Target, valyl-tRNA synthetase: MSYQAYLDAVEQKTGLTPRQLIARAAEQGLGPDSKAGAIVTWLKDEHGLGHGHAMAMAQVIRKGERISDKHVGSDGSHRDASDTLWLDGAATNPVWR

Starting minibinder: STYAEELVALFPAMDDLERRINEQRAAGAAGSPRYLAALQRGFREVSAIFANAIDLGVDHDQLVRDREQVDAIVADVDAHQ

The predicted pose of the binder on its target:
């Protein structure tokens, strides 16, 4: 499952877009400087997300929509398949699928 | 592999960890040895995914906590086998 598919599922489960969840988190003082665990706890308690979905959304709250294309591991020479996450709801995503 | 690929591998493993903990609690002492052995294998698989991500530089406090939790579960079962 792709990262975007995880975020689309977060929207389906909560009724809120990822951007709306970022705004809700900010109202609670949760943002880029927050520990992932604090955000995960808030997402699970207040928005009913499972553990992996909560972590996926917490990463966006902390790091934004742009996924690092840094290679990791031994020599790690790979083409990046994913660039920027869509945060404004699956229905408005210009990339079909 | 990219950082993005390693990060995305964690999400289903974290969901799987939560599911397996719930299944272990539901099974309790009444769980069959075969079922409990399958849960144990699943915890070891999740632990390996978390350990690999940490070794490759994915460093979040939640991942460290989840790895500690799953490693404690694995160690406890091994001590009672």
């Amino acid at each position: 499952m792709s990262y975007q598919a995880y975020l689309d599922a977060v929207e389906q489960k909560t009724g809120l877009t990822p951007r709306q969840l970022i705004a809700r988190a900010a109202e609670q003082g949760l943002g880029p400087d927050s520990k992932a665990g604090a955000i995960v706890t808030w997402l699970k308690d207040e928005h009913g997300l499972g553990h992996g979905h909560a972590m996926a959304m917490a990463q966006v709250i902390r790091k934004g929509e742009r996924i690092s294309d840094k290679h990791v591991g031994s020599d790690g020479s790979h083409r990046d398949a994913s660039d920027t996450l869509w945060l404004d709801g699956a229905a408005t995503n210009p990339v079909w699928r | 592999s990219t950082y993005a690929e390693e990060l995305v591998a964690l999400f289903p493993a974290m969901d799987d960890l939560e599911r397996r903990i719930n299944e272990q609690r539901a099974a309790g002492a009444a769980g069959s040895p075969r079922y409990l052995a399958a849960l144990q294998r699943g915890f070891r698989e999740v632990s390996a995914i978390f350990a690999n991500a940490i070794d490759l530089g994915v460093d979040h406090d939640q991942l460290v906590r989840d790895r500690e939790q799953v490693d404690a579960i694995v160690a406890d079962v091994d001590a009672h086998q």

Every structure and every statement about binding here comes from computation, not from experiment.

## Mutant 1: V8Y

With V8Y, the design is expected to be a weaker binder than the starting sequence, which serves as the first baseline. Binder V8, in helix 1, rests against target Y3. The tyrosine keeps that contact and reaches target S2, but binder L7 leaves target Q59 and binder S1 loses its backbone hydrogen bond to target V72. The larger ring may keep the helix from seating closely.

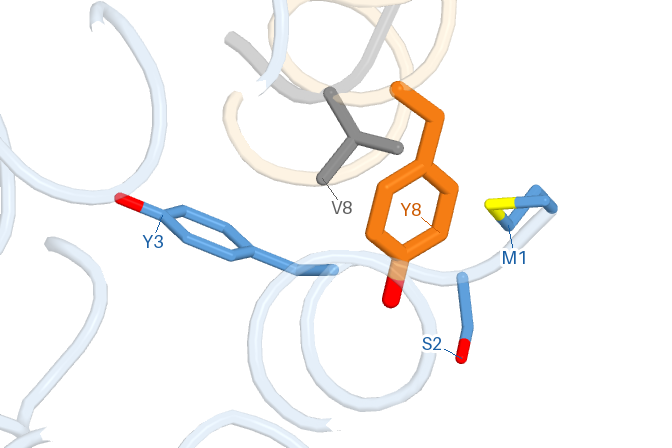
V8Y beside target M1, S2 and Y3, with the old side chain in gray, the new one in orange and target residues in blue. Throughout, dashed lines are the polar contacts of just the one model drawn; some don't hold up in repeat predictions, and the text doesn't count them.

## Mutant 2: Y3L/L7Y/D66S

Y3L/L7Y/D66S is also expected to be a weaker binder. In helix 1, the new Y7 gains a hydrogen bond to target Q59 and touches target I67, while L3 lacks the backbone hydrogen bond that binder Y3 makes to target K70. In helix 3, S66 gives up the aspartate's hydrogen bond to target H51. The pose shifts as well, so the cost cannot be assigned to one replacement.

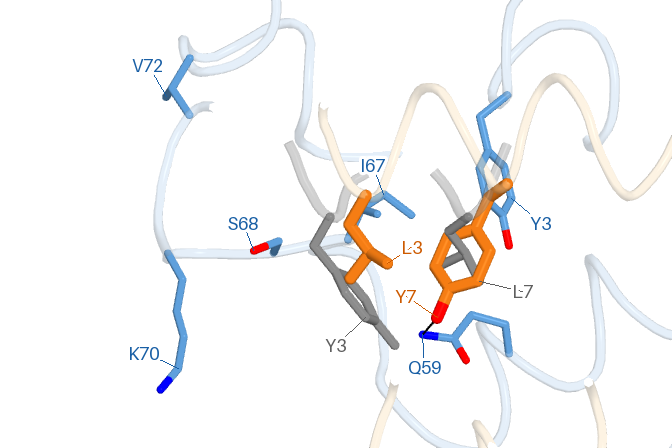
L7Y and Y3L with target Y3, Q59, I67, S68, K70 and V72.

## Mutant 3: D71E

D71E is expected to be a much weaker binder. Neither acid at this helix 3 position holds a contact with the target. Elsewhere in that helix, H60 leaves target M55 and D61 leaves target K35 and A36, although D59 now meets target A36. These indirect changes do not readily explain so large an effect.

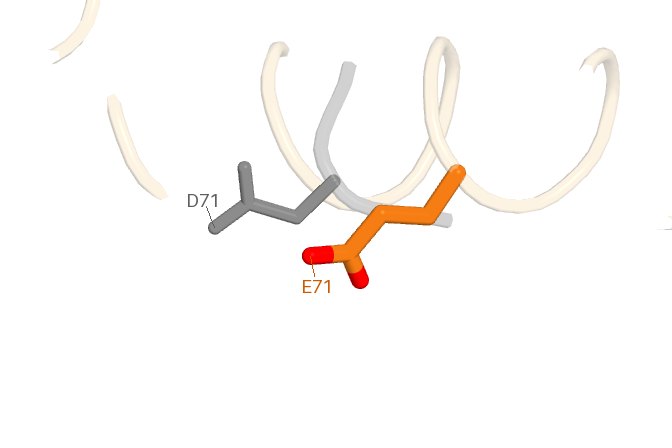
D71E, with the old binder laid onto the new pose.

## Mutant 4: H60L

H60L yields what is expected to be a stronger binder, and it becomes the baseline. Both side chains lie against target M55 from helix 3. In this pose, nonpolar leucine plausibly suits the methionine better than a polar imidazole does. The predicted gain comes despite the loss of the hydrogen bond between binder D15 and target Y6.

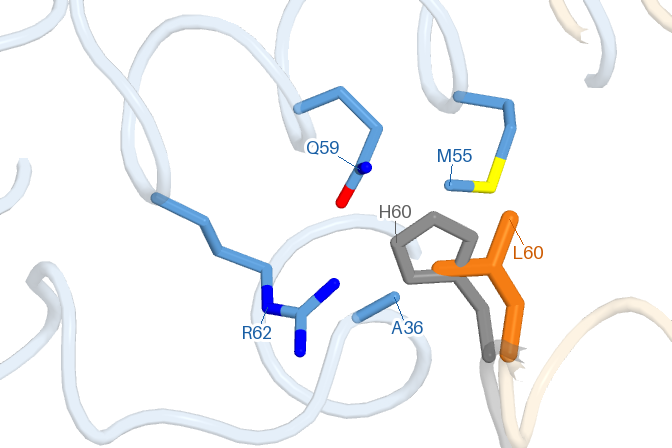
H60L among target A36, M55, Q59 and R62.

## Mutant 5: A4K/M14D/L60N

A much weaker binder is expected from A4K/M14D/L60N. In the baseline, binder A4 touches target I67, M14 lies across target H51 and M55, and L60 also meets target M55. The mutant cannot be placed reliably on the target, so its contacts are unknown. Putting charged or polar groups against this largely nonpolar surface is a likely cause, though no replacement is tested alone.

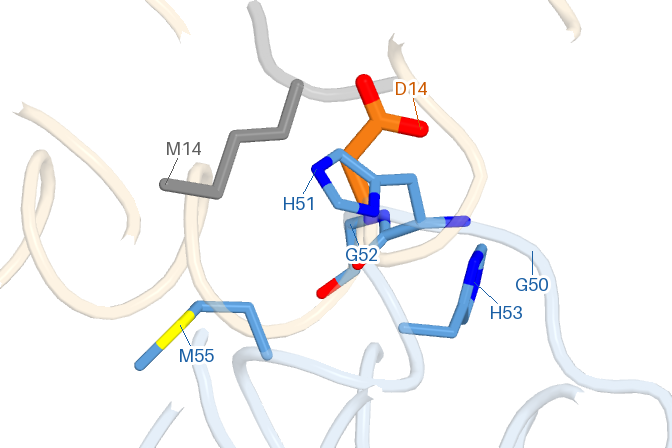
M14D laid onto the earlier design's pose, near target G50, H51, G52, H53 and M55.

## Mutant 6: T2R/E6S/R65F

T2R/E6S/R65F is likewise expected to be a much weaker binder. Binder T2 only grazes target K70, R65 only grazes target G37, and E6 has no stable partner. None of the new side chains engages the target. The binder shifts, bringing helix 2 onto target H51 and M55 while its L60 and D61 lose contacts. The replaced positions offer no clear explanation for the size of the drop.

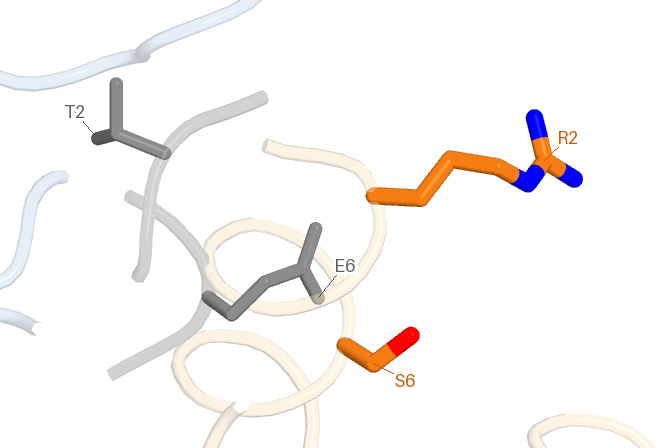
T2R and E6S, with the old binder superimposed on the new pose.

## Mutant 7: V46I/L56N/D66N

V46I/L56N/D66N is expected to bind about as well as the baseline and is not carried forward. Positions 46 and 56, in helix 2, make no lasting target contact before or after. N66 loses the aspartate's hydrogen bond to target H51, but in the shifted pose binder F43 touches that histidine and S47 hydrogen-bonds to it. Helix 2 may thus compensate for what helix 3 gives up.

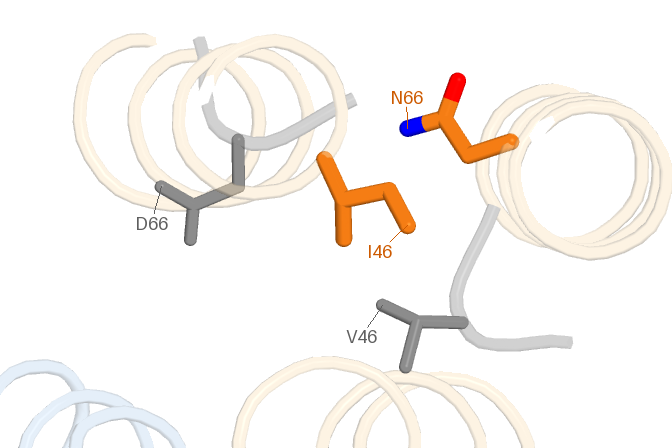
D66N and V46I, with the old binder laid onto the new pose.

## Mutant 8: E6L

E6L leaves predicted binding essentially unchanged, and the baseline stays. Neither side chain at this helix 1 position holds on to the target. The pose again moves, with binder F43 and S47 reaching target H51 as L60 leaves target M55. Similar movement accompanies both neutral and unfavorable results, so it says little by itself.

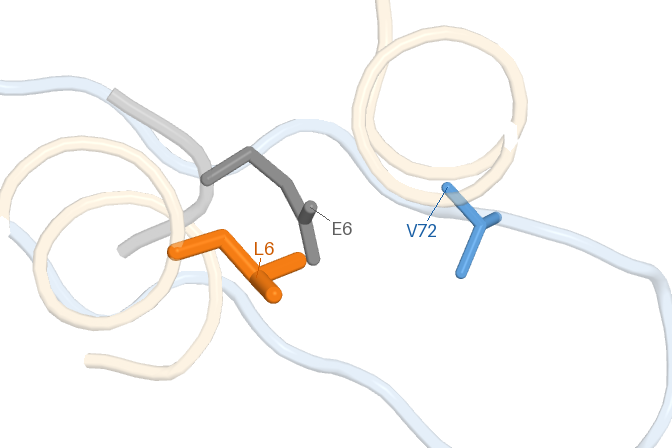
E6L with target V72.

## Mutant 9: E5R/E6R/E18K

The charge reversals E5R/E6R/E18K are expected to make a much weaker binder. Positions 5 and 6 have no stable target partner, whereas E18, further along helix 1, forms a salt bridge with target K44 and a hydrogen bond to the backbone of target H51. K18 keeps neither, and in the shifted pose binder F11 loses target G52 and M55. Repulsion between the lysines is a plausible contributor, although E18K is not isolated.

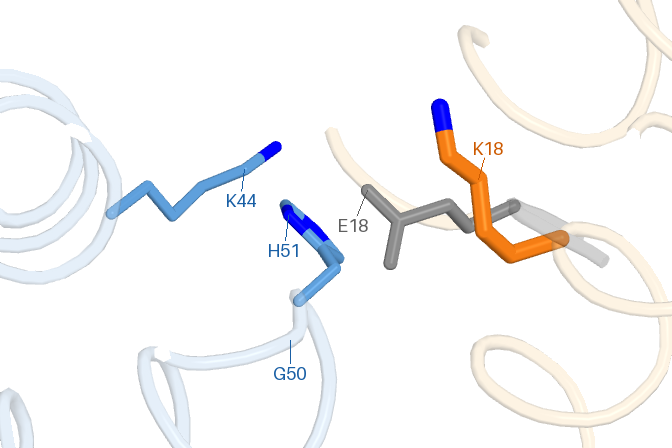
E18K near target K44, G50 and H51.

## Mutant 10: Q62V

Q62V is expected to be a much weaker binder. From helix 3, the glutamine spans target G37, V40, H51 and M55. Valine retains only target G37 and M55, and binder D15 no longer rests against target G52. The short, branched side chain probably lacks the reach to fill this site.

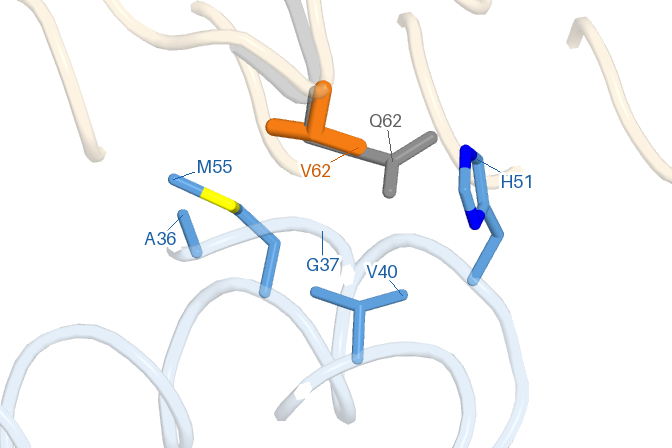
Q62V among target A36, G37, V40, H51 and M55.

## Mutant 11: S1H/D15K/E18H

For S1H/D15K/E18H, the expectation is a much weaker binder. Binder S1 merely brushes target K70, but D15 hydrogen-bonds to the backbone of target G52, and E18 engages target K44 and H51. No dependable pose emerges for the mutant. Carboxylates suit backbone NH groups and a nearby lysine, so removing both acids is the likeliest explanation.

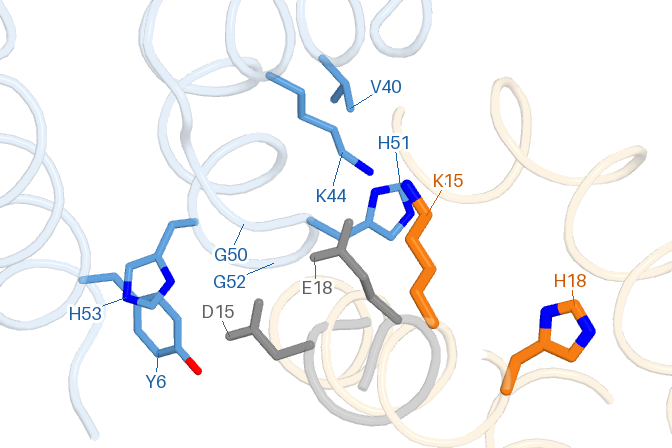
D15K and E18H laid onto the earlier design's pose, with target Y6, K44, H51, G52 and H53.

## Mutant 12: Q62E

Q62E is expected to give a much weaker binder. Glutamate is close to glutamine in size and still meets target G37, H51 and M55, though not V40. Length alone therefore seems insufficient, and partly burying a charge without a partner may be costly. Together with Q62V, this suggests that the site favors a long, neutral side chain in this pose.

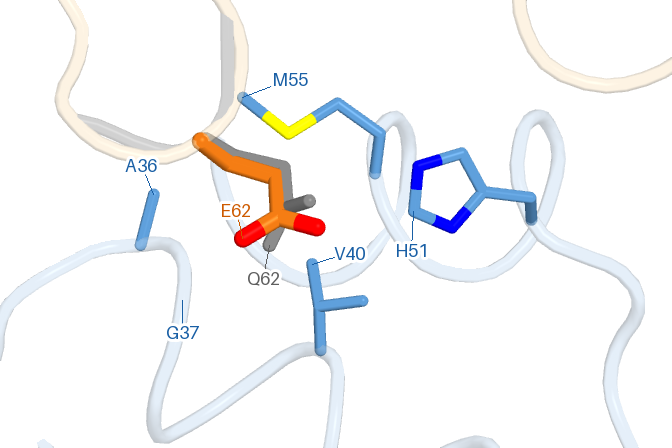
Q62E beside target A36, G37, V40, H51 and M55.

## Mutant 13: F11V/M14Q/E18Q

With F11V/M14Q/E18Q, the design is expected to be a much weaker binder. Binder F11 nestles among target Y3, Y6, G52, M55 and A56, of which valine reaches only Y6 and G52. Q14 gains a hydrogen bond to target H51 but loses M55, and Q18 forfeits the salt bridge to target K44. The pose shifts, and both reduced nonpolar burial and the missing charge pair may contribute.

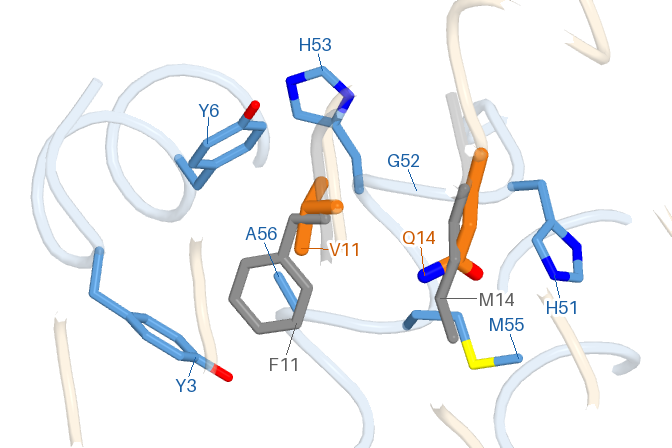
F11V and M14Q with target Y3, Y6, H51, G52, M55 and A56.

## Mutant 14: E45R/F50T/L60H

E45R/F50T/L60H is expected to be a stronger binder and becomes the new baseline. In helix 2, T50 contacts target M55, which F50 does not do in the previous baseline, while position 45 stays out of contact. The restored H60 leaves target M55 and only skims target D69.

In the shifted pose, helix 2 takes over from helix 3. Binder A51 and I54 also lie against target M55, and D55 meets target K35 and A36 in place of D61. In helix 1, D15 regains its hydrogen bond to target Y6. The smaller threonine may let helix 2 settle closer, making leucine at position 60 unnecessary, but no single replacement can be credited.

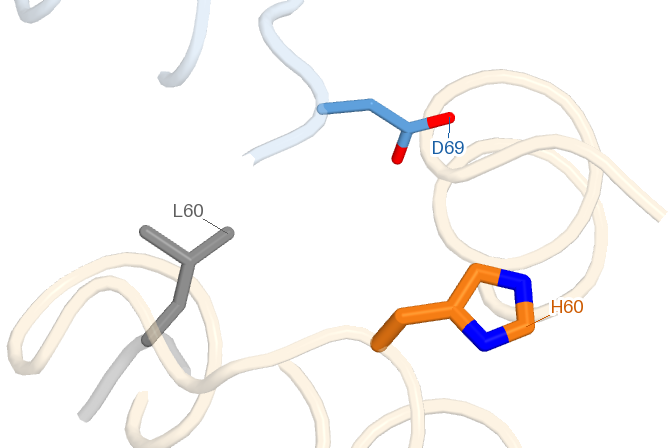
L60H near target D69, with the old binder laid onto the new pose.

## Mutant 15: P12L

P12L is expected to be neither a stronger nor a weaker binder, so the baseline keeps proline. Both residues lean on target Y6 from helix 1. Binder F11 gains a backbone hydrogen bond to that tyrosine, while A51 loses target M55. Leucine generally suits a helix better than proline, but either appears to supply enough nonpolar surface here.

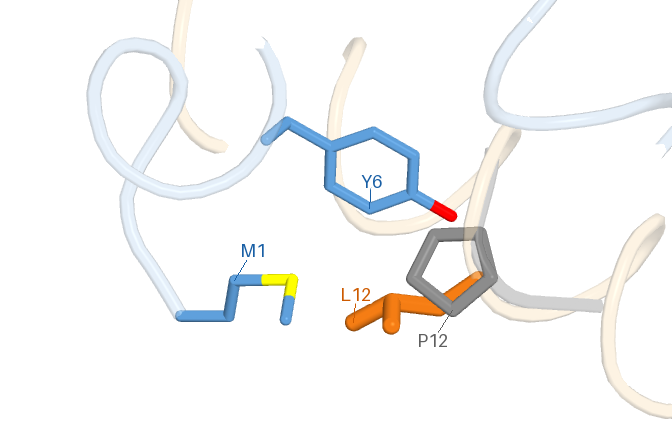
P12L beside target M1 and Y6.

## Mutant 16: M14L

An equivalent binder is expected from M14L, which is not retained. Leucine covers the same target residues as methionine: H51, G52 and M55. Binder D15 loses its hydrogen bond to the backbone of target H51, and A51 leaves target M55, at no evident cost. Position 14 seems to need hydrophobic bulk more than methionine itself.

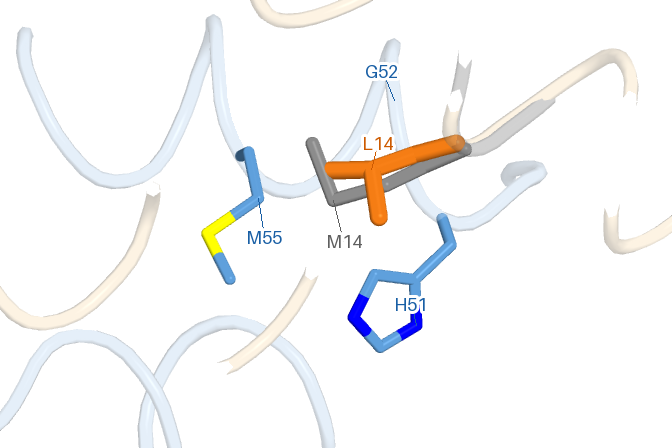
M14L with target H51, G52 and M55.

## Mutant 17: D15L/A51F/I54L

D15L/A51F/I54L is expected to be a much weaker binder. Binder D15 hydrogen-bonds to target Y6 and H53 and to the backbone of target H51, G52 and H53. Leucine occupies the site but can make none of these bonds. In helix 2, F51 extends from target M55 to A36, G37, V40 and H51, and L54 keeps the isoleucine's partners. The lost polar network is the probable cause, although crowding by F51 or the altered shape at position 54 cannot be excluded.

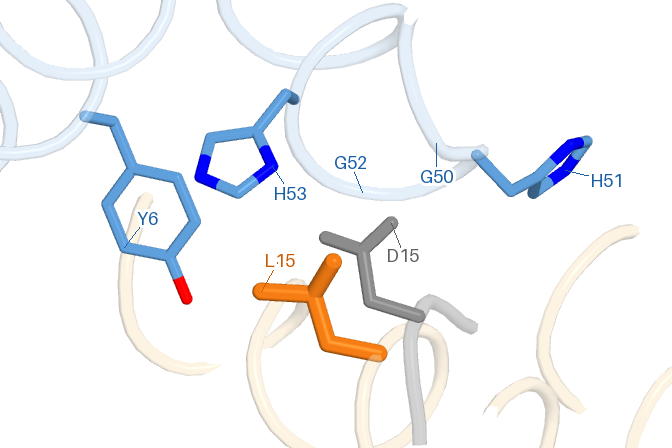
D15L among target Y6, G50, H51, G52 and H53.

## Mutant 18: I54T

A weaker binder is expected with I54T, and the baseline is kept. Binder I54 fits against target A36, M55 and Q59. Threonine preserves the M55 contact and the backbone hydrogen bond to target R62 but loses A36 and Q59. Nearby, binder A51 parts from target M55 and binder D55 from target K35. A smaller, more polar side chain probably leaves this patch underfilled.

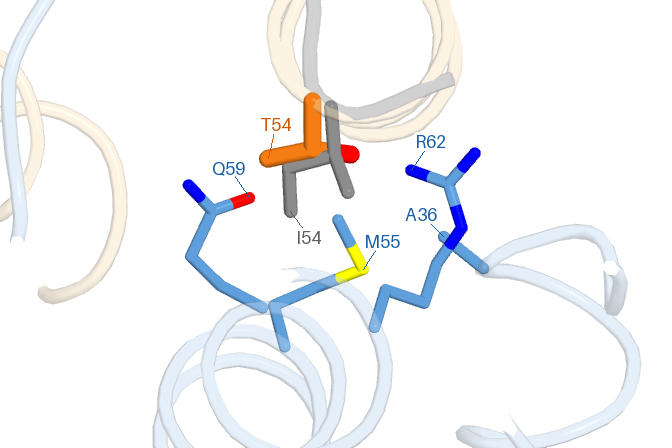
I54T with target A36, M55, Q59 and R62.

## Final design and target preferences

The best design is mutant 14, which is expected to be a much stronger binder than the start and has a confidently modelled interface. Because position 60 returns to histidine, it differs from the start only by E45R/F50T.

Final sequence: STYAEELVALFPAMDDLERRINEQRAAGAAGSPRYLAALQRGFRRVSAITANAIDLGVDHDQLVRDREQVDAIVADVDAHQ

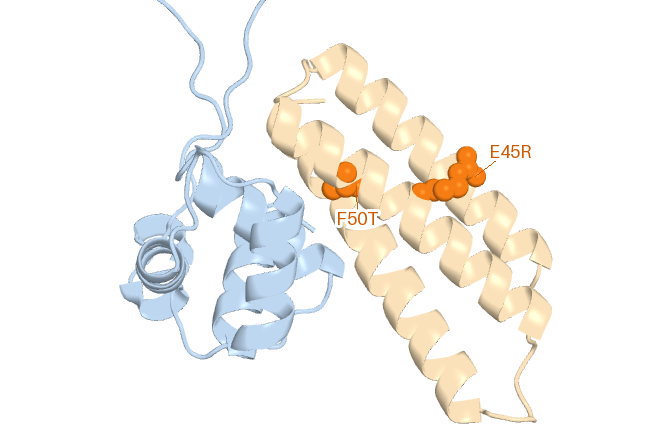
The whole final complex, with the target in pale blue, the binder in pale orange and side chains that differ from the start as orange spheres.

The predictions favor a nonpolar face on helix 1 next to acidic anchors. Binder F11 supplies a large ring between target Y3, Y6 and M55, supported by L7 and a compact V8. Position 12 accepts proline or leucine, and position 14 methionine or leucine. Binder D15 provides a carboxylate for the backbone of target H51 to H53, and E18 pairs with target K44. The evidence for F11, D15 and E18 comes from their contacts and from combined replacements.

The predictions also favor covering target M55 with a second helix. In the final pose, this role falls to the small binder residues T50 and A51 and the hydrophobic I54, flanked by F43 on target H51 and D55 at target K35 and A36. When helix 3 fills the role instead, leucine at 60 and glutamine at 62 are preferred. Binder changes to avoid are removing or reversing the charges at 15 and 18, shrinking F11 or I54, placing tyrosine at 8, and setting a charged group against target M55.